The target is a DHH family phosphoesterase from Leptolyngbyales.

Target sequence: MALIQVNSPCQIHPLLAQSWRTRLPKHIVIVANSGYLPGRVNFSARSTSANVLEFLRAQQISEGEGSYGHGHDQASGGSLPQERWQELLLKIGFPREAIAS

Starting minibinder sequence: SDFTIKLFPTPNGNILITVWEPYPPKEEKNPRRVLIRILRRLRRFFKEKVKEYKDDPELYEVFKQMLEGSEEGLEIYEGEEEEEEEEEEEEQ

In silico complex, binder last:
Amino acid sequence: MALIQVNSPCQIHPLLAQSWRTRLPKHIVIVANSGYLPGRVNFSARSTSANVLEFLRAQQISEGEGSYGHGHDQASGGSLPQERWQELLLKIGFPREAIAS
Amino acid sequence: SDFTIKLFPTPNGNILITVWEPYPPKEEKNPRRVLIRILRRLRRFFKEKVKEYKDDPELYEVFKQMLEGSEEGLEIYEGEEEEEEEEEEEEQ
Repeated sequence: MALIQVNSPCQIHPLLAQSWRTRLPKHIVIVANSGYLPGRVNFSARSTSANVLEFLRAQQISEGEGSYGHGHDQASGGSLPQERWQELLLKIGFPREAIAS
Repeated sequence: SDFTIKLFPTPNGNILITVWEPYPPKEEKNPRRVLIRILRRLRRFFKEKVKEYKDDPELYEVFKQMLEGSEEGLEIYEGEEEEEEEEEEEEQ
């Protein structure tokens, strides 16, 4: 997995993630934007080979009915409160130093 | 308002690249121009990593692909900016 974290008031994360949609067959590319909505992280996920929706749901972070990880033909995305986003990254296997900073 | 890129190895082979570009409220509201700024910084970062990891085939390929995607994105968005400028001149 390749994670890019940005902080912008613009909704740039879908277009930014699209830059690598066809290029990393062994990775899921996630672009996360902490500046788009207050207190939330909006993210876009893209993969050429992995089922992004199934991967995100397997992390069991949100029990919300389709609040993320569904409704996209080619990719997945969502919006999580900051604390839930941090929990997701830990479950994926990112170190606390990458999350807390 | 710092801009930082970090690389974190993970137990399952994931790579974290963190780009912090805090945009304080500014006049720039055009998402394309924001994308260009971020892609230019990512292009620079990936160029450096391609050189740094020449002896690591897996990471070299990852950074090479990230670099090429950044360059392709810049060609698209910088080209669209030129077209918008031409259209504005014609409207005058």

All structures and binding outcomes here are computed predictions, not measurements.

## V19T and Q65H

The binder's second-strand V19 pairs backbones with target Q5, while its second-helix Q65 hydrogen-bonds to target R23 and lies against L24. What do V19T and Q65H do?

Predicted binding holds steady, so the start remains the working design. T19 adds a hydrogen bond to the backbone of target Q5, and H65 bonds to that of target R23. Both seem to fill much the same roles as before.

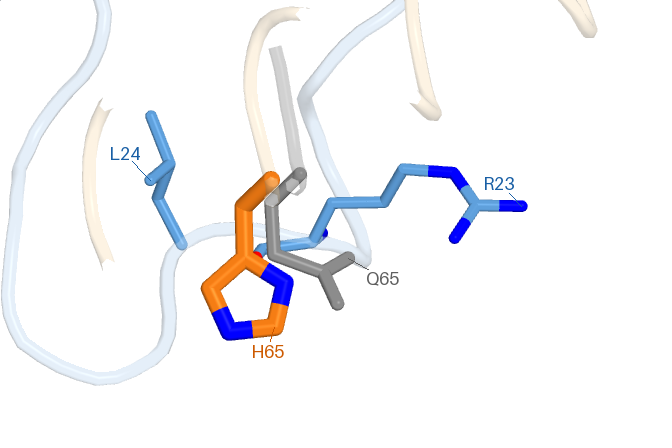
Q65H beside target R23 and L24, with the old side chain gray, the new one orange and target residues blue. Each close-up shows one of several predicted models, with close polar atoms joined by dashes; the description keeps to bonds found in a majority of the models.

## N12Y and V19Y

Binder loop residue N12 hydrogen-bonds to the backbone of target I92, and V19 pairs with target Q5. How do two tyrosines, N12Y and V19Y, fare?

They leave predicted binding about level and are not kept. Y12 only grazes target M1, while Y19 trades backbone pairing for packing against target Q5 and A100. The new packing may offset the lost hydrogen bonds.

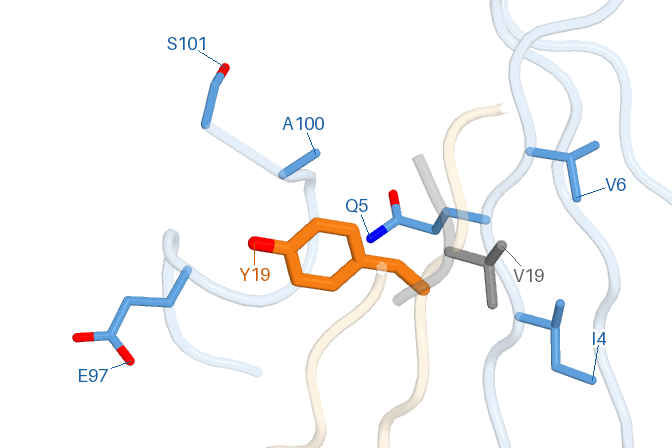
V19Y near target Q5, V6 and A100.

## W20T and V62M

The binder's strand residue W20 skims target Q5, N7 and S101, and its helical V62 hardly reaches target L24 and H27. What follows from W20T with V62M?

The pair is predicted to boost binding, and this variant becomes the working design. T20 has no lasting target contact, but M62 settles against target L24 and H27, and binder V19 now meets target V6. Methionine's reach plausibly helps, though either mutation could be responsible.

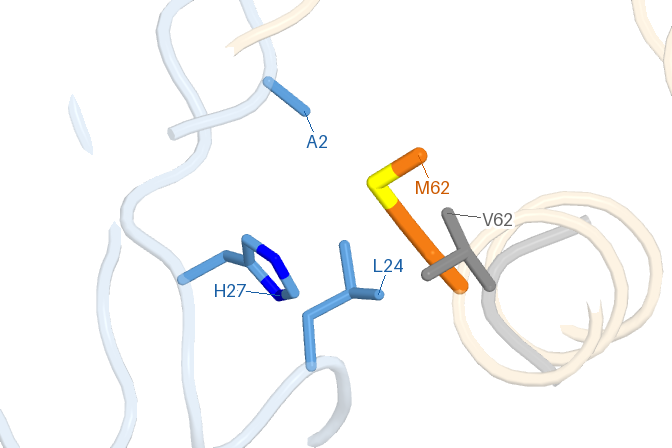
V62M with target A2, L24 and H27.

## T10I and N14W

On the binder's strands, T10 rests on target F94, while N14 bonds to the backbone of target M1 and touches I92 and F94. What if both turn hydrophobic, through T10I and N14W?

Binding is predicted to diminish, so neither is kept. I10 merely brushes target G93 and F94, and W14 scarcely meets target M1. Hydrophobic bulk apparently cannot replace the lost fit and hydrogen bond.

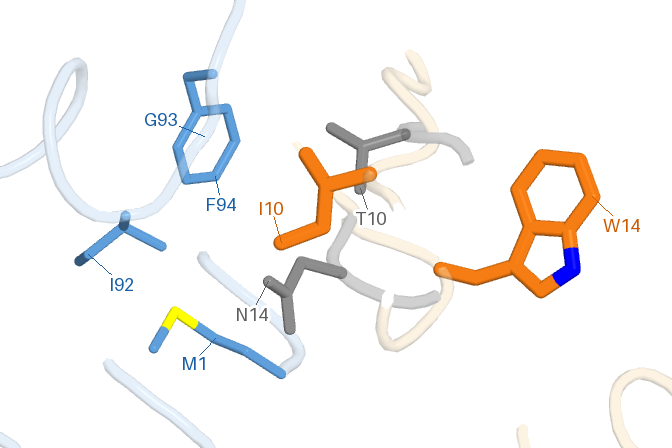
N14W and T10I near target M1, I92, G93 and F94.

## V19E and E68Y

Binder V19 pairs with target Q5 and leans on V6; on the second helix, E68 forms a salt bridge with target R23. Where do V19E and E68Y lead?

This variant is predicted to diminish binding and is dropped. E19 keeps the backbone pairing but loses target V6, and Y68 hardly touches target R23. The missing packing, the missing charge pair or both may be the cause.

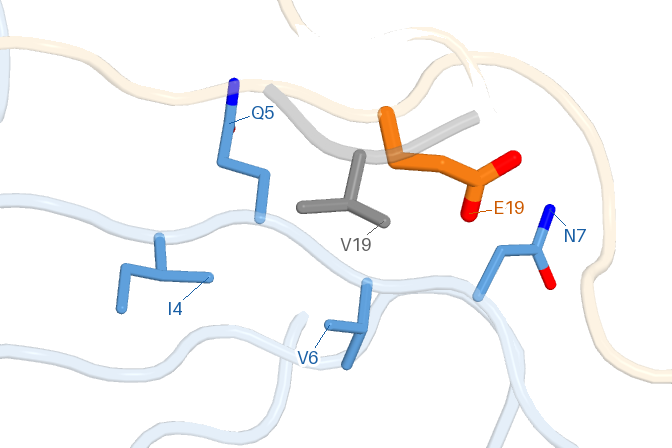
V19E alongside target I4, Q5, V6 and N7.

## L35K and G69M

L35, on the binder's first helix, sits against target L15 and L16. G69, on its second, lies just within reach of target S19, W20 and R23. What comes of L35K and G69M?

Predicted binding diminishes sharply, and the working design stands. K35 retains only target L15. M69 meets target W20, but binder L39 and M66 each lose an interaction with that tryptophan. A charge probably suits the leucine patch poorly, and methionine may crowd the space glycine leaves.

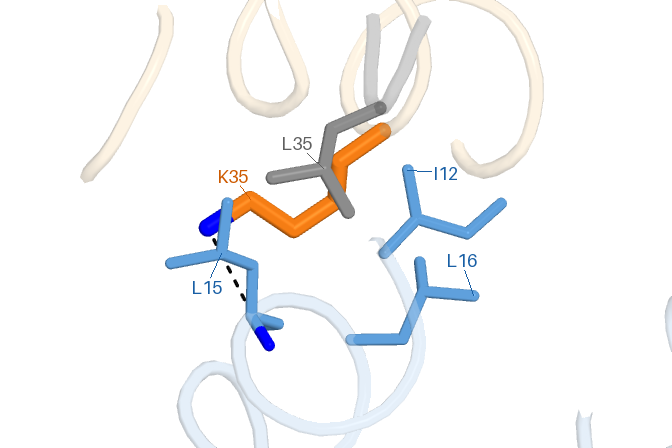
L35K facing target I12, L15 and L16.

## T10V and K29I

Binder T10 contacts target F94, and the binder's loop residue K29 grazes target C10. How does binding respond to T10V and K29I?

It is predicted to diminish, and the variant is set aside. V10 shifts to target P95, while I29 gains packing on target P9 and C10. As with T10I, weakened contact with target F94 may be the cost.

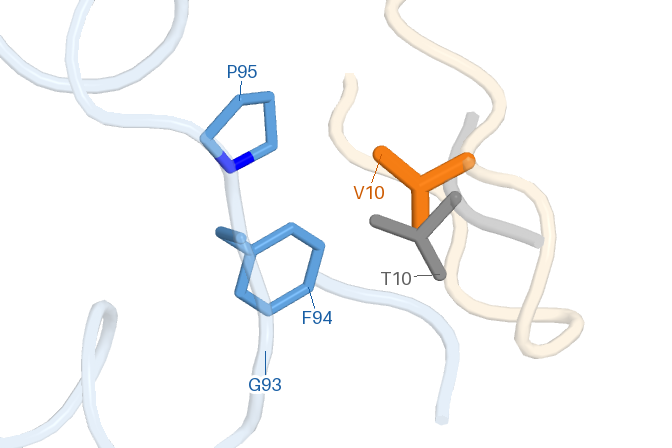
T10V beside target G93, F94 and P95.

## F8M and G13D

In the binder's sheet, F8 lies on target A98, and G13 has only faint contact with target M1 and H27. What is the effect of F8M and G13D?

Together they are predicted to diminish binding, so both are discarded. M8 and D13 touch the same target residues as their predecessors, and the contacts do not explain the decline.

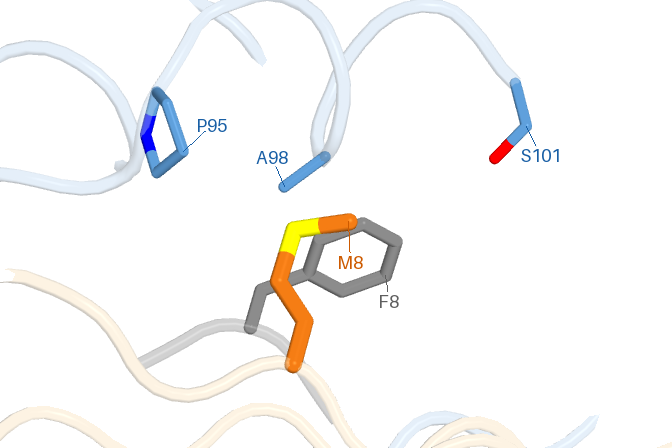
F8M near target P95, A98 and S101.

## P31F and Q65G

Binder P31, in the first helix, touches target C10, while Q65 engages target R23 and L24. What happens when one grows and the other shrinks, with P31F and Q65G?

The prediction hardly moves, and the working design stays. F31 reaches target L15 as well as C10, whereas G65 gives up the glutamine's hydrogen bond and packing. Gain and loss may cancel.

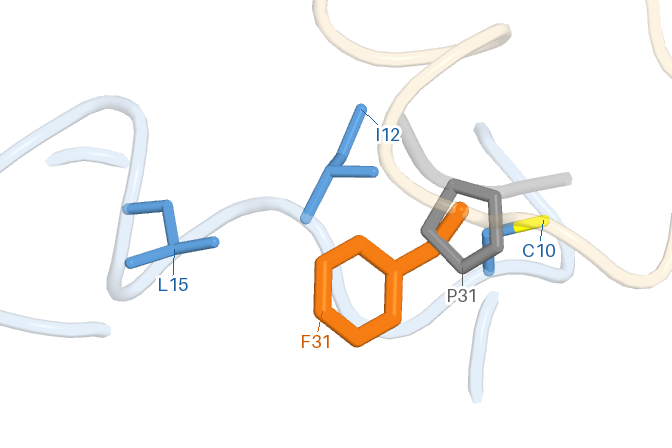
P31F with target C10, I12 and L15.

## N14D and V34Q

Binder N14 bonds to the backbone of target M1 and contacts I92 and F94; first-helix V34 rests against target I12. What do N14D and V34Q bring?

They bring a predicted boost in binding, and both enter the working design. D14 keeps the hydrogen bond and now nestles against target M1. Q34 bonds to target S8 while touching C10 and I12, and binder F8 gains target P95 and E97. The broader contact probably helps, but neither mutation can be credited alone.

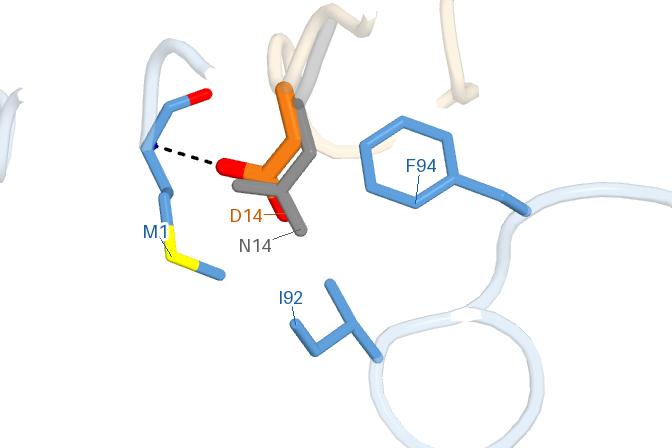
N14D beside target M1, I92 and F94.

## L16M and V19T

Along the binder's second strand, L16 lies on target L3 and F94, and V19 meets target Q5 and V6. How do L16M and V19T play out?

The variant is predicted to diminish binding and is not retained. M16 adds target L89 and A98, and T19 gains a backbone-directed bond to target Q5 but loses V6. Since V19T appeared earlier in a neutral pair, the cost may lie with methionine, or with losing a V6 contact that the start lacked.

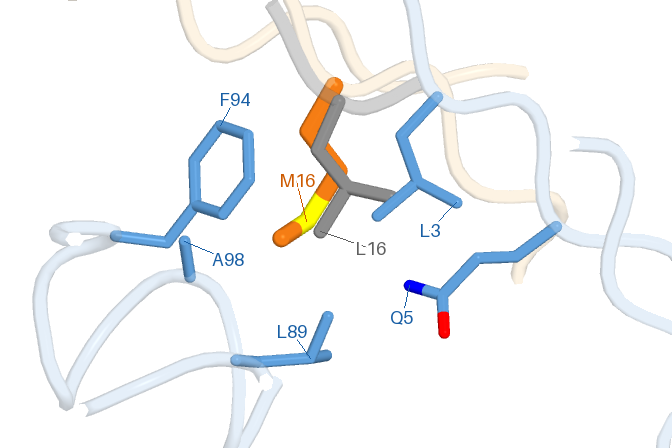
L16M among target L3, L89, F94 and A98.

## V19K and Q34S

Binder V19 still contacts target Q5 and V6, while Q34 spans target S8, C10 and I12. What about V19K with Q34S?

Diminished binding is predicted, so the working design is unchanged. K19 and S34 preserve their hydrogen bonds but lose target V6 and I12, respectively. This suggests that the nonpolar contact around those bonds matters too.

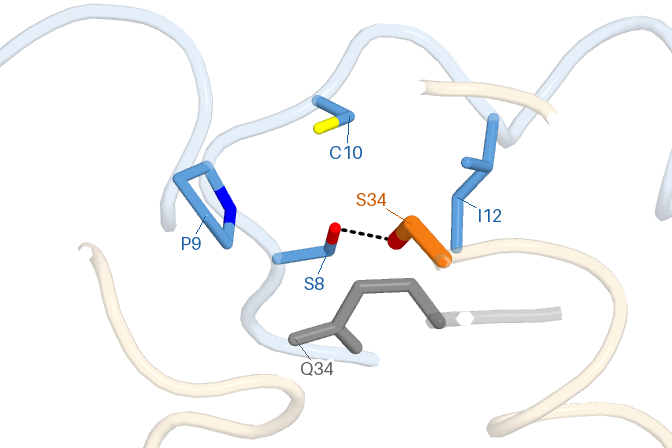
Q34S near target S8, P9, C10 and I12.

## Q65L and E72R

Two binder residues hold target R23, Q65 by a hydrogen bond and E72 by a salt bridge. What results from Q65L and E72R?

Binding is predicted to stay about the same, and neither mutation is adopted. L65 lies against target L24, and R72 sits near the like charge of target R21. New contacts between binder Y77 and target L15 may compensate.

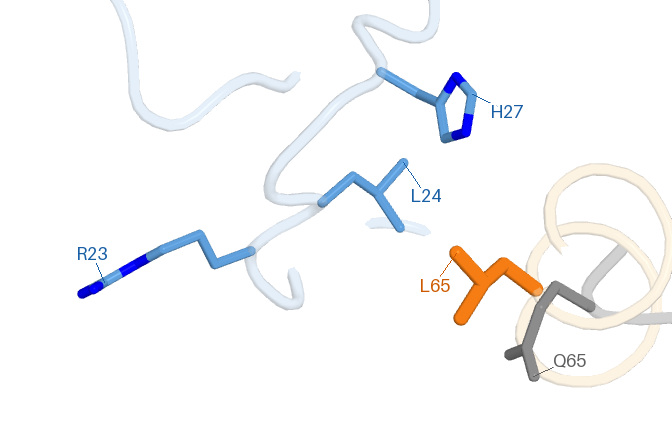
Q65L with target R23, L24 and H27.

## M62Q and M66L

On the binder's second helix, M62 touches target H27. M66 sits among target I4, W20 and L24, with a backbone hydrogen bond to that tryptophan. How do M62Q and M66L compare?

They are predicted to diminish binding greatly and are left behind. Q62 hydrogen-bonds to target H27, while L66 keeps target W20 and L24 but loses I4. Reduced hydrophobic contact is a possible cause, though this pair cannot show which mutation matters.

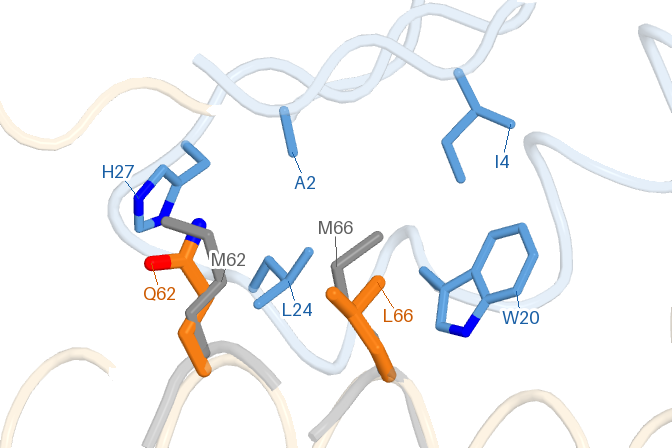
M66L and M62Q near target I4, W20, L24 and H27.

## L35I and G69K

Binder L35 covers target I12, L15 and L16, and G69 scarcely meets target S19, W20 and R23. What do L35I and G69K change?

Predicted binding diminishes steeply, so neither carries forward. I35 loses target L16; K69 lies on target W20 and bonds to T22. The echo of L35K with G69M suggests that leucine's reach, glycine's small size or both are important.

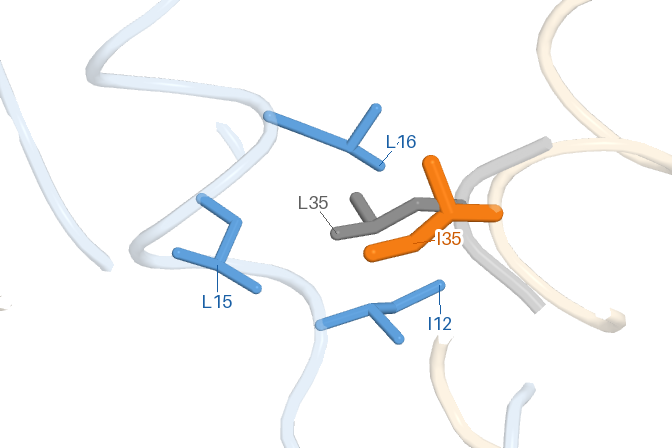
L35I facing target I12, L15 and L16.

## M66L and E72D

Binder M66 contacts target I4, W20 and L24, and E72 pairs with the charge of target R23. What happens with M66L and E72D?

This combination is predicted to boost binding and becomes the working design. L66 fits against target A2, W20 and L24, D72 keeps the salt bridge, and binder M62 and Q65 both gain contact with target L24. The helix may seat better. Leucine is evidently acceptable here, which points to M62Q, alone or in combination, as the earlier problem.

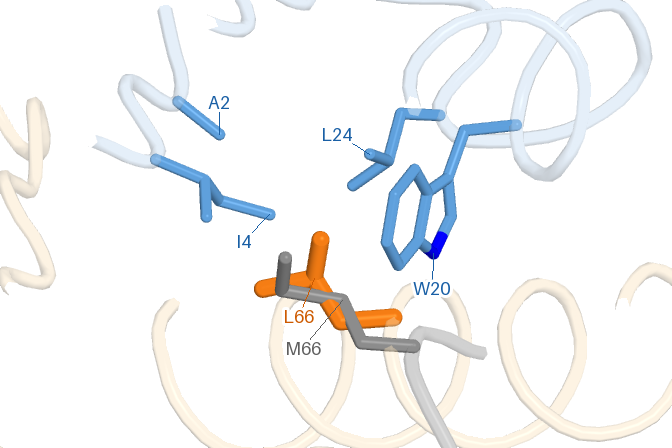
M66L among target A2, I4, W20 and L24.

## L66R and G73V

Binder L66 now occupies the patch formed by target A2, W20 and L24, while G73, further along the helix, grazes target S19. Where do L66R and G73V take the design?

They are predicted to diminish binding severely and are rejected. No reliable bound arrangement emerges, so the new contacts are unknown. A charge in a hydrophobic patch, or crowding by valine, could be responsible.

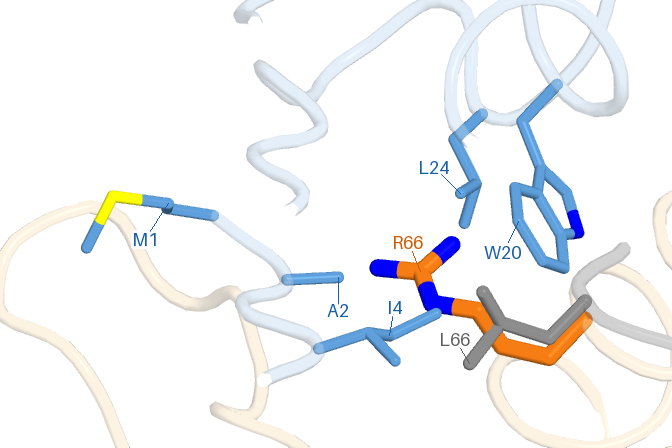
L66R laid onto the earlier design's pose, near target A2, I4, W20 and L24.

## L66Y and D72L

With binder L66 on target A2, W20 and L24, and D72 bridging to target R23, what do L66Y and D72L do?

Binding is predicted to diminish markedly, and the working design stands. Y66 keeps its backbone bond to target W20 but packs only against L24, and L72 cannot form the salt bridge. Because the E72R variant loses that bridge with little net effect, a poorly fitting tyrosine seems the likelier cause.

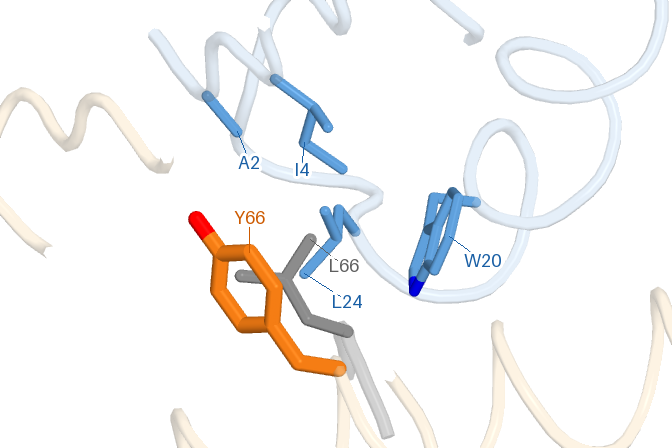
L66Y with target A2, I4, W20 and L24.

## What this target wants

The best design carries N14D, W20T, V34Q, V62M, M66L and E72D. Together they are predicted to boost binding greatly over the start, with a confidently modelled interface.

Final sequence: SDFTIKLFPTPNGDILITVTEPYPPKEEKNPRRQLIRILRRLRRFFKEKVKEYKDDPELYEMFKQLLEGSEDGLEIYEGEEEEEEEEEEEEQ

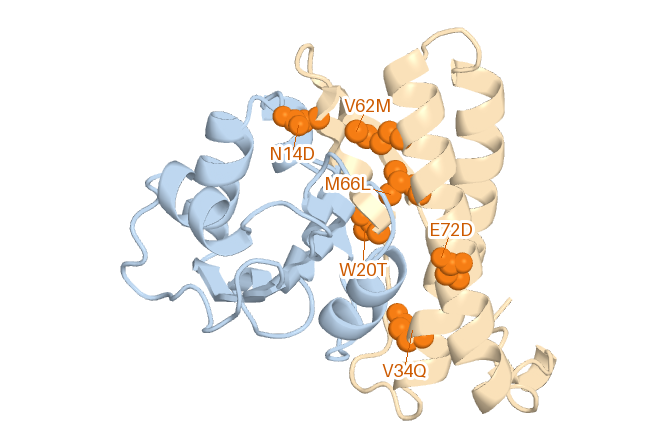
The final complex, with the target pale blue, the binder pale orange and side chains that differ from the start as orange spheres.

The predictions favor a binder strand whose I15, I17 and V19 pair backbones with target M1, L3 and Q5. Around it, they favor binder F8 on target P95, E97 and A98, binder T10 and L16 on target F94, and a small hydrogen-bonding side chain at 14. On the helices, they favor L35 against target I12, L15 and L16, methionine at 62 reaching target L24 and H27, and leucine at 66 against target A2, W20 and L24. Acidic residues at 68 and 72 complement target R23, while binder position 65 appears tolerant.

Because the mutations come in pairs, the cautions are inferences. The predictions disfavor charges at binder positions 19, 35 and 66, an aromatic ring at 14 or 66, hydrophobic replacements for T10, glutamine at 62, and larger residues in place of G69 or G73.